Q: A tyrosine sits on one of the target's helices, with methionines nearby and charged residues around the edge. What protein is this, and what is set against it?

A: It is a DUF458 domain-containing protein from Eubacteriales, facing a 64-residue minibinder with two helices. All structures and outcomes here are computed predictions, with no binding measurements behind them.

Q: These are the starting sequences.

Target: MLPNVAVEFDENSIFRSLGKGNLTFREAFEEIIKFIEADTNSSYRISIGTDSHVGNGTLFVTCIHVHRIGKGAIGFLHKSLMSRPIRNLREKIYMETCMSLQLAYLFDEEKIDRIYKALGKNGKSPTKGVTFEFHIDIGKRGETKALINEMVGMVSGLNFIPKIKPDSYCASCFADRYTKAI

Binder: NKYDRQLDSLRILLRPIYEFFEEVAENPGEDTDEEREEMLRFLLKMMKFLERIIKKVERKKRKQ

Modelled complex:
Amino acid sequence: MLPNVAVEFDENSIFRSLGKGNLTFREAFEEIIKFIEADTNSSYRISIGTDSHVGNGTLFVTCIHVHRIGKGAIGFLHKSLMSRPIRNLREKIYMETCMSLQLAYLFDEEKIDRIYKALGKNGKSPTKGVTFEFHIDIGKRGETKALINEMVGMVSGLNFIPKIKPDSYCASCFADRYTKAI
Amino acid sequence: NKYDRQLDSLRILLRPIYEFFEEVAENPGEDTDEEREEMLRFLLKMMKFLERIIKKVERKKRKQ
Repeated sequence: MLPNVAVEFDENSIFRSLGKGNLTFREAFEEIIKFIEADTNSSYRISIGTDSHVGNGTLFVTCIHVHRIGKGAIGFLHKSLMSRPIRNLREKIYMETCMSLQLAYLFDEEKIDRIYKALGKNGKSPTKGVTFEFHIDIGKRGETKALINEMVGMVSGLNFIPKIKPDSYCASCFADRYTKAI
Repeated sequence: NKYDRQLDSLRILLRPIYEFFEEVAENPGEDTDEEREEMLRFLLKMMKFLERIIKKVERKKRKQ
């Protein structure tokens, strides 16, 4: 009933966990730490991304996906519903990317260090145990190709590796499920 | 330099967001008042966020 307007993400932003219901970002981050600490000998891929579905309005789904390679995953979803239908492809991609970028900046240096420390408890090099990915839900077409190059530039100063279709599955997989359920 | 590339990309993204803001503000079209106000607030917050990030990256560049 009360859709979230797309806003700046912060530590108190609410994400839905598939297993634990609604969590603040702070709580979701602690769940990520617990997930990693439960198996520090595995490798992890932490992905973020935003996708959207246009109907009477525009539903944005922003995702955090933590994949324990070969052994399962956990995920957290934030929904934003705007009453304005955004049908222009460039506008949608700009909005999706801005929302994901906000989330990438919540994974600040201190949080990244905590992830490395959690992995490092096994005595192995922690930077080799985790990959951070920024998923951009766009293809390699004309005008979106130029946008892709600019998006890659935006994250080059972060620890996140940009991925595009078909490797940008985080938000699109979850958006389809949640869009149909609504 | 990674910071220079990042700044260029952020500034390039910031401009179309400003243009979207102006278009929504000046050309209501089929938007209801609520749709328009909601979109303007969102775009303003995105512009402020991007401006903060640009300043943050500029500070990091000066320290390298």

On the binder's first helix, Q6 hydrogen-bonds to the target's Y105 and M154 backbone. Is Q6M an upgrade?

A: No, it is a large predicted downgrade, and the starting design remains the current lead. The candidate finds no reliable binding position. Methionine cannot replace glutamine's hydrogen bonds, which may help anchor this end.

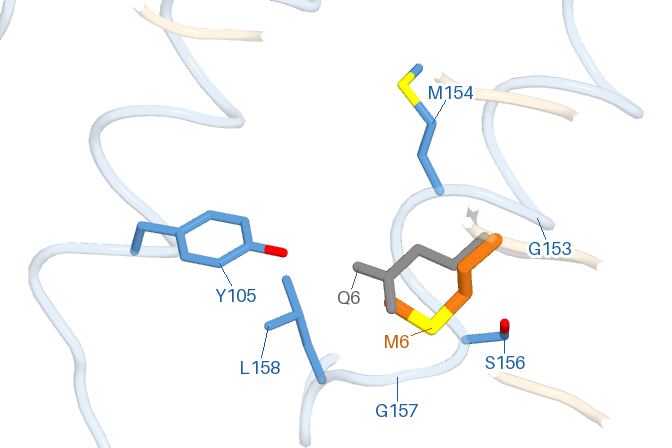
Q6M overlaid on the earlier pose near Y105 and M154, with the old side chain gray, the new one orange and target residues blue. Throughout, dashed lines are the polar contacts of just the one model drawn; the description keeps to bonds found in a majority of the models.

Q: Further along, F20 rests against the target's E91 and Y94. What does F20I do to affinity?

A: It raises predicted affinity greatly, and this becomes the current lead. I20 keeps both partners, while the binder's I17 gains contact with the target's C98. A smaller, branched side chain probably lets the helix settle better.

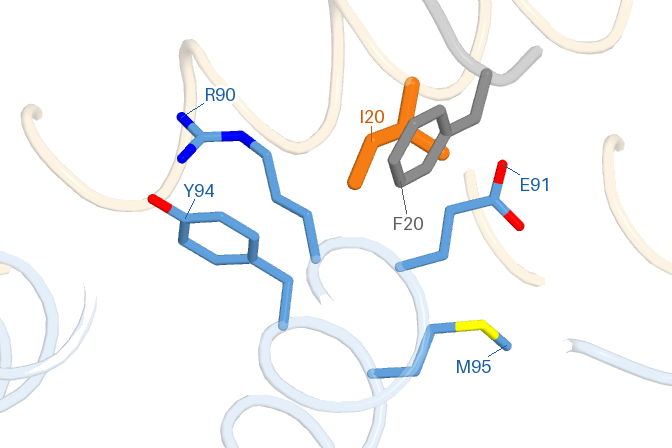
F20I beside the target's E91 and Y94.

Q: S9 touches the target's M154 and hydrogen-bonds to its backbone. Does S9G bind more tightly or more loosely?

A: Neither, by prediction, so it is not kept. Glycine only grazes the target's G153 and M154, suggesting that serine's hydrogen bond is dispensable.

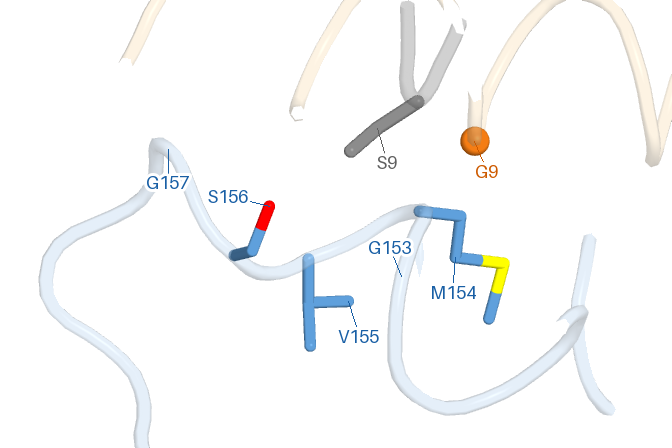
S9G near the target's G153 and M154.

Q: L13 contacts the target's Y94, C98 and M154; M46, on the second helix, contacts its C98 and Q102. How does L13F/M46K affect complex formation?

A: It is predicted to be favoured, and both changes join the current lead. F13 additionally reaches the target's T97 and L147, while K46 keeps its partners and hydrogen-bonds to Q102. The ring may fill a hydrophobic hollow while lysine satisfies a polar neighbour, but their contributions cannot be separated.

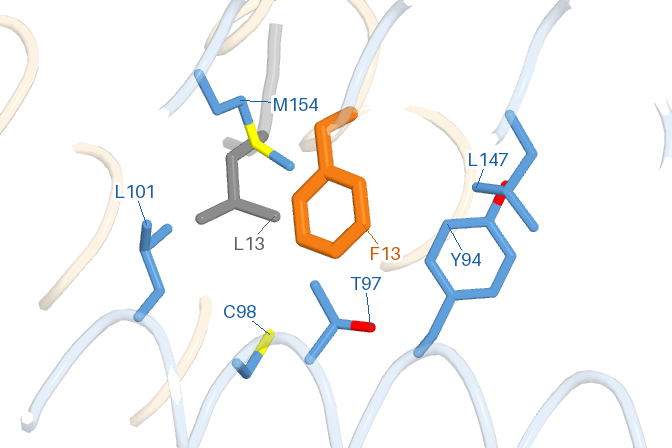
L13F among the target's Y94, T97, C98, L147 and M154.

Q: S9 now hydrogen-bonds to the target's E150 and touches G153 and M154, while binder E19 forms a salt bridge with target R90. Is S9H/E19V better or worse to order?

A: Worse; predicted binding drops, and the current lead stands. H9 hydrogen-bonds to the target's G153 backbone instead, and V19 makes no lasting contact. Histidine's bulk or the lost salt bridge could be responsible.

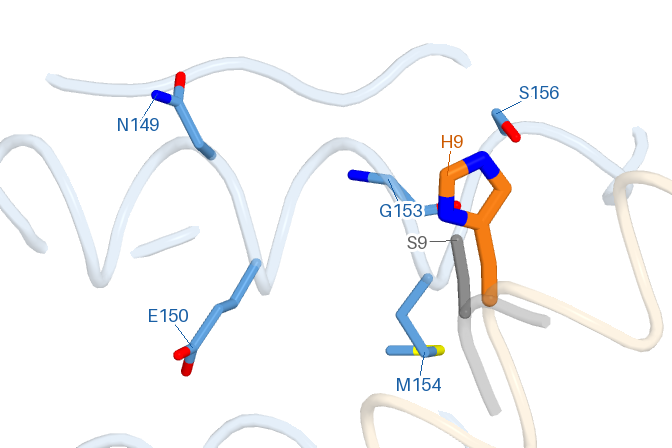
S9H near the target's E150, G153 and M154.

Q: F42 lies against the target's V5, M82, M95 and M99, and F49 against its L101, Q102 and Y105. Is F42A/F49W an upgrade?

A: Yes, a predicted upgrade, and both changes carry forward. A42 touches only the target's A6, W49 adds E8, and the binder's K46 gains a hydrogen bond to the target's V5 backbone. Alanine may make room for the target's N-terminal loop while tryptophan covers more surface; neither is tested alone.

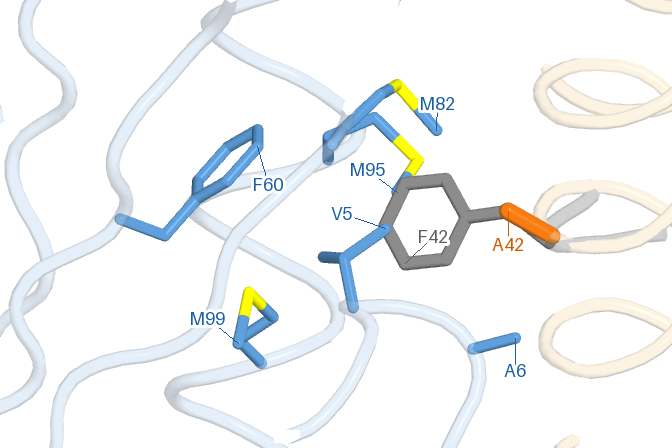
F42A near the target's V5, A6, M82 and M95.

Q: R5 leans on the target's V152 and G153. What does R5S do to affinity?

A: It leaves predicted affinity alone and is not adopted. Serine has no consistent partner, so arginine's contacts at this edge seem to add little.

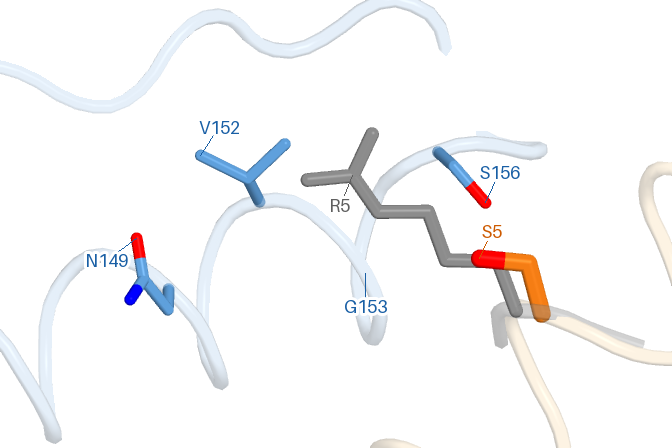
R5S near the target's V152 and G153.

Q: L10 contacts the target's M154. Is the L10T candidate tighter or looser?

A: It is expected to bind about as well, and L10 stays. Threonine only brushes that methionine, so close hydrophobic packing here looks optional.

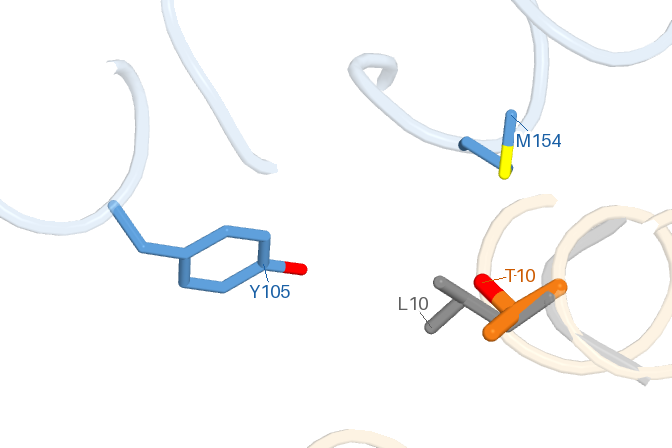
L10T beside the target's Y105 and M154.

Q: E30, in the binder's loop, skims the target's R87, while binder M39 nestles among target M82, R84, I86 and E91. What follows for the complex with E30L/M39E?

A: Its formation is predicted to be disfavoured, so neither change is kept. L30 has no stable contact. E39 forms a salt bridge with the target's R84, but loses I86 and sits near the negative E91. Repulsion and lost hydrophobic packing may outweigh the bridge, though E30L could contribute.

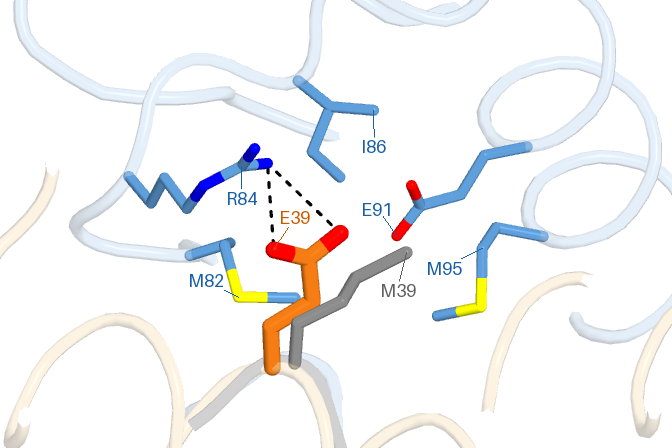
M39E among the target's M82, R84, I86 and E91.

Q: Again, L10 touches the target's M154 and E19 pairs with its R90. Would L10F/E19R be a better or worse order?

A: Neither; predicted binding is about the same, and the current lead holds. F10 adds the target's Y105, while R19 loses the salt bridge. The effects may cancel, or both may be minor.

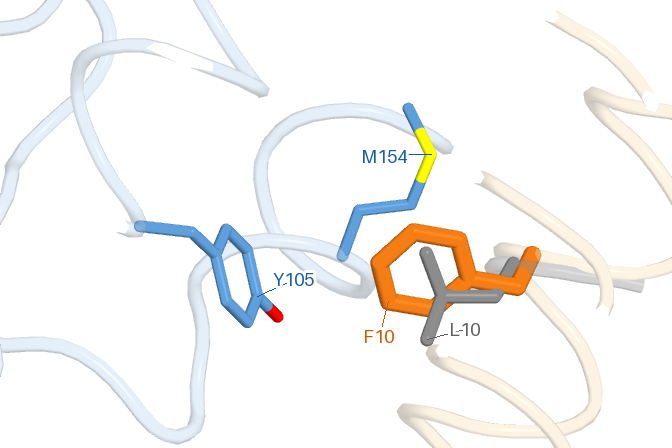
L10F beside the target's Y105 and M154.

Q: I12 touches the target's E150, and I20 its R90, E91 and Y94. Is I12V/I20F an upgrade?

A: No, it is a predicted downgrade and is set aside. V12 keeps its partner and F20 adds the target's N88, but the binder's F13 loses Y94 and its M39 loses I86. The restored ring may disturb the fit, in line with F20I, although valine's share is unknown.

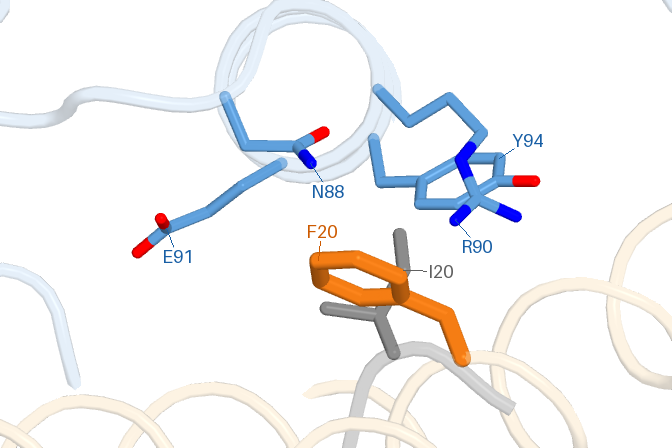
I20F near the target's N88, R90, E91 and Y94.

Q: F13 contacts the target's Y94, T97, C98, L101, L147 and M154, while V24 hardly reaches its R84 and E91. What does F13M/V24R do to affinity?

A: It reduces predicted affinity, leaving the current lead in place. M13 loses the target's Y94, L101 and L147. R24 pairs with target E91 but approaches the positive R84. A less well filled hollow, charge repulsion or both could explain it.

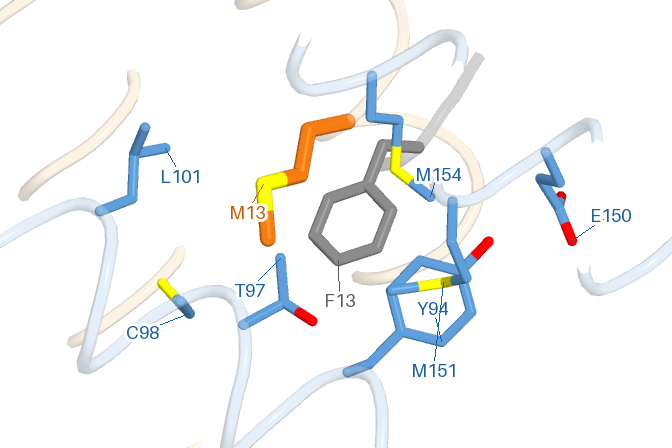
F13M among the target's Y94, T97, C98, L101 and M154.

Q: P16 rests on the target's Y94, and I20 on its R90, E91 and Y94. Does P16W/I20E bind more tightly or more loosely?

A: Far more loosely, by prediction, and it is dropped. No dependable arrangement of the complex emerges. Tryptophan may crowd the target's Y94, and glutamate may be repelled by its E91; either could suffice.

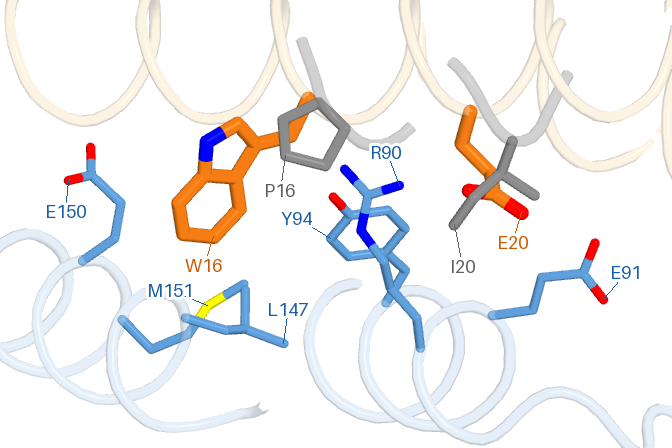
P16W/I20E near the target's R90, E91, Y94 and E150.

Q: L43 makes only glancing contact with the target's M95. How does L43H affect complex formation?

A: It is predicted to be strongly disfavoured, so L43 stays. H43 contacts the target's E91 and M95, while the binder's M39 loses I86. These shifts hardly explain so large a drop. A polar ring may be costly to bury here, or may upset the binder's own packing.

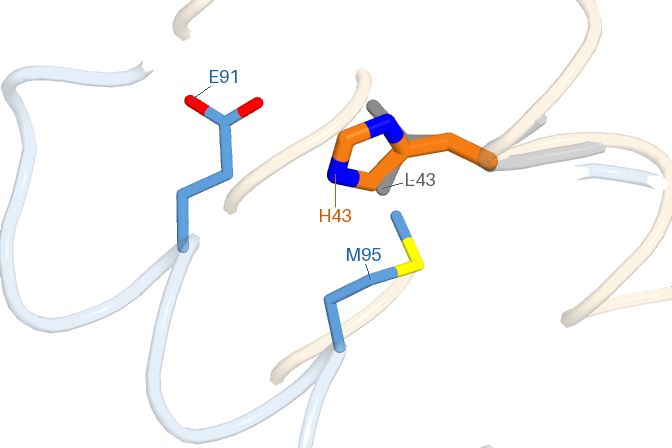
L43H beside the target's E91 and M95.

Q: Q6 hydrogen-bonds to the target's Y105 and M154 backbone. E38 does so with the target's N4 and the S83 and R84 backbone, and touches M82. Is Q6E/E38T better or worse to order?

A: Neither in predicted binding, so it is not taken up. E6 keeps only the bond to the target's Y105, and T38 only a bond to its S83. Set beside Q6M, this suggests that a polar partner for Y105 matters more than the backbone bond.

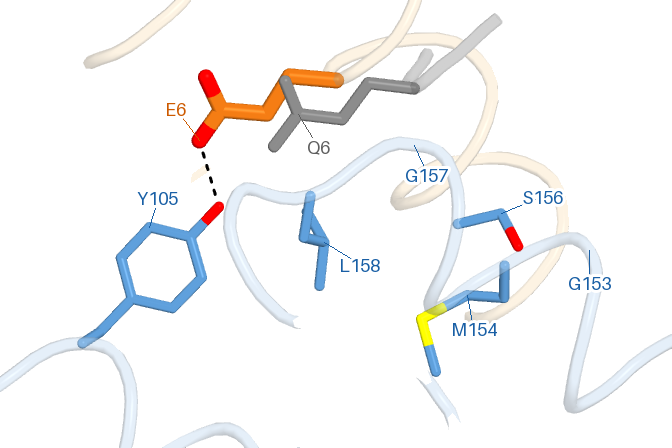
Q6E near the target's Y105 and M154.

Q: R5 still leans on the target's V152 and G153. Is R5Y an upgrade?

A: No, it is a predicted sideways move, and R5 stays. Tyrosine touches the same residues. With serine also tolerated, this position seems indifferent to size and charge.

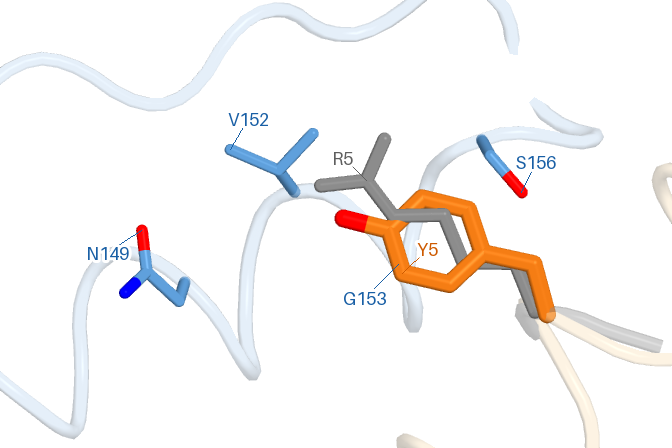
R5Y near the target's V152 and G153.

Q: Which design is best overall?

A: The one carrying L13F/F20I/F42A/M46K/F49W, predicted to bind far better than the start, with a confidently modelled interface.

Final binder: NKYDRQLDSLRIFLRPIYEIFEEVAENPGEDTDEEREEMLRALLKKMKWLERIIKKVERKKRKQ

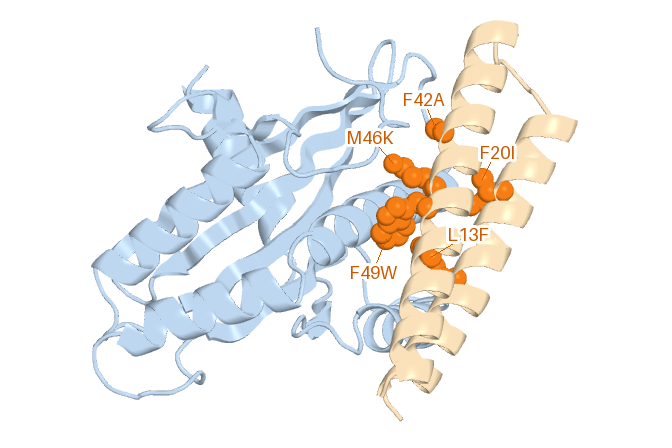
The final complex, with the target pale blue, the binder pale orange and the changed side chains as orange spheres.

Q: What does this target want from a binder?

A: On the first helix, the predictions favour a hydrogen-bonding residue at position 6 for the target's Y105, an aromatic ring at 13 between its Y94 and M154, and a compact hydrophobic residue at 20 beside its E91 and Y94. On the second, they favour hydrophobic residues at 39 and 43, alanine at 42, lysine at 46 for the target's Q102, and tryptophan at 49 against its L101 and Y105. Support for positions 13, 39, 42, 46 and 49 comes only from paired changes.

Binder positions 5 and 10 look permissive, and 9 tolerates glycine. The predictions argue against methionine at 6, phenylalanine at 20 and histidine at 43. Less certainly, they discourage bulk at 9 or 16 and acidic side chains at 20 or 39, near the target's E91.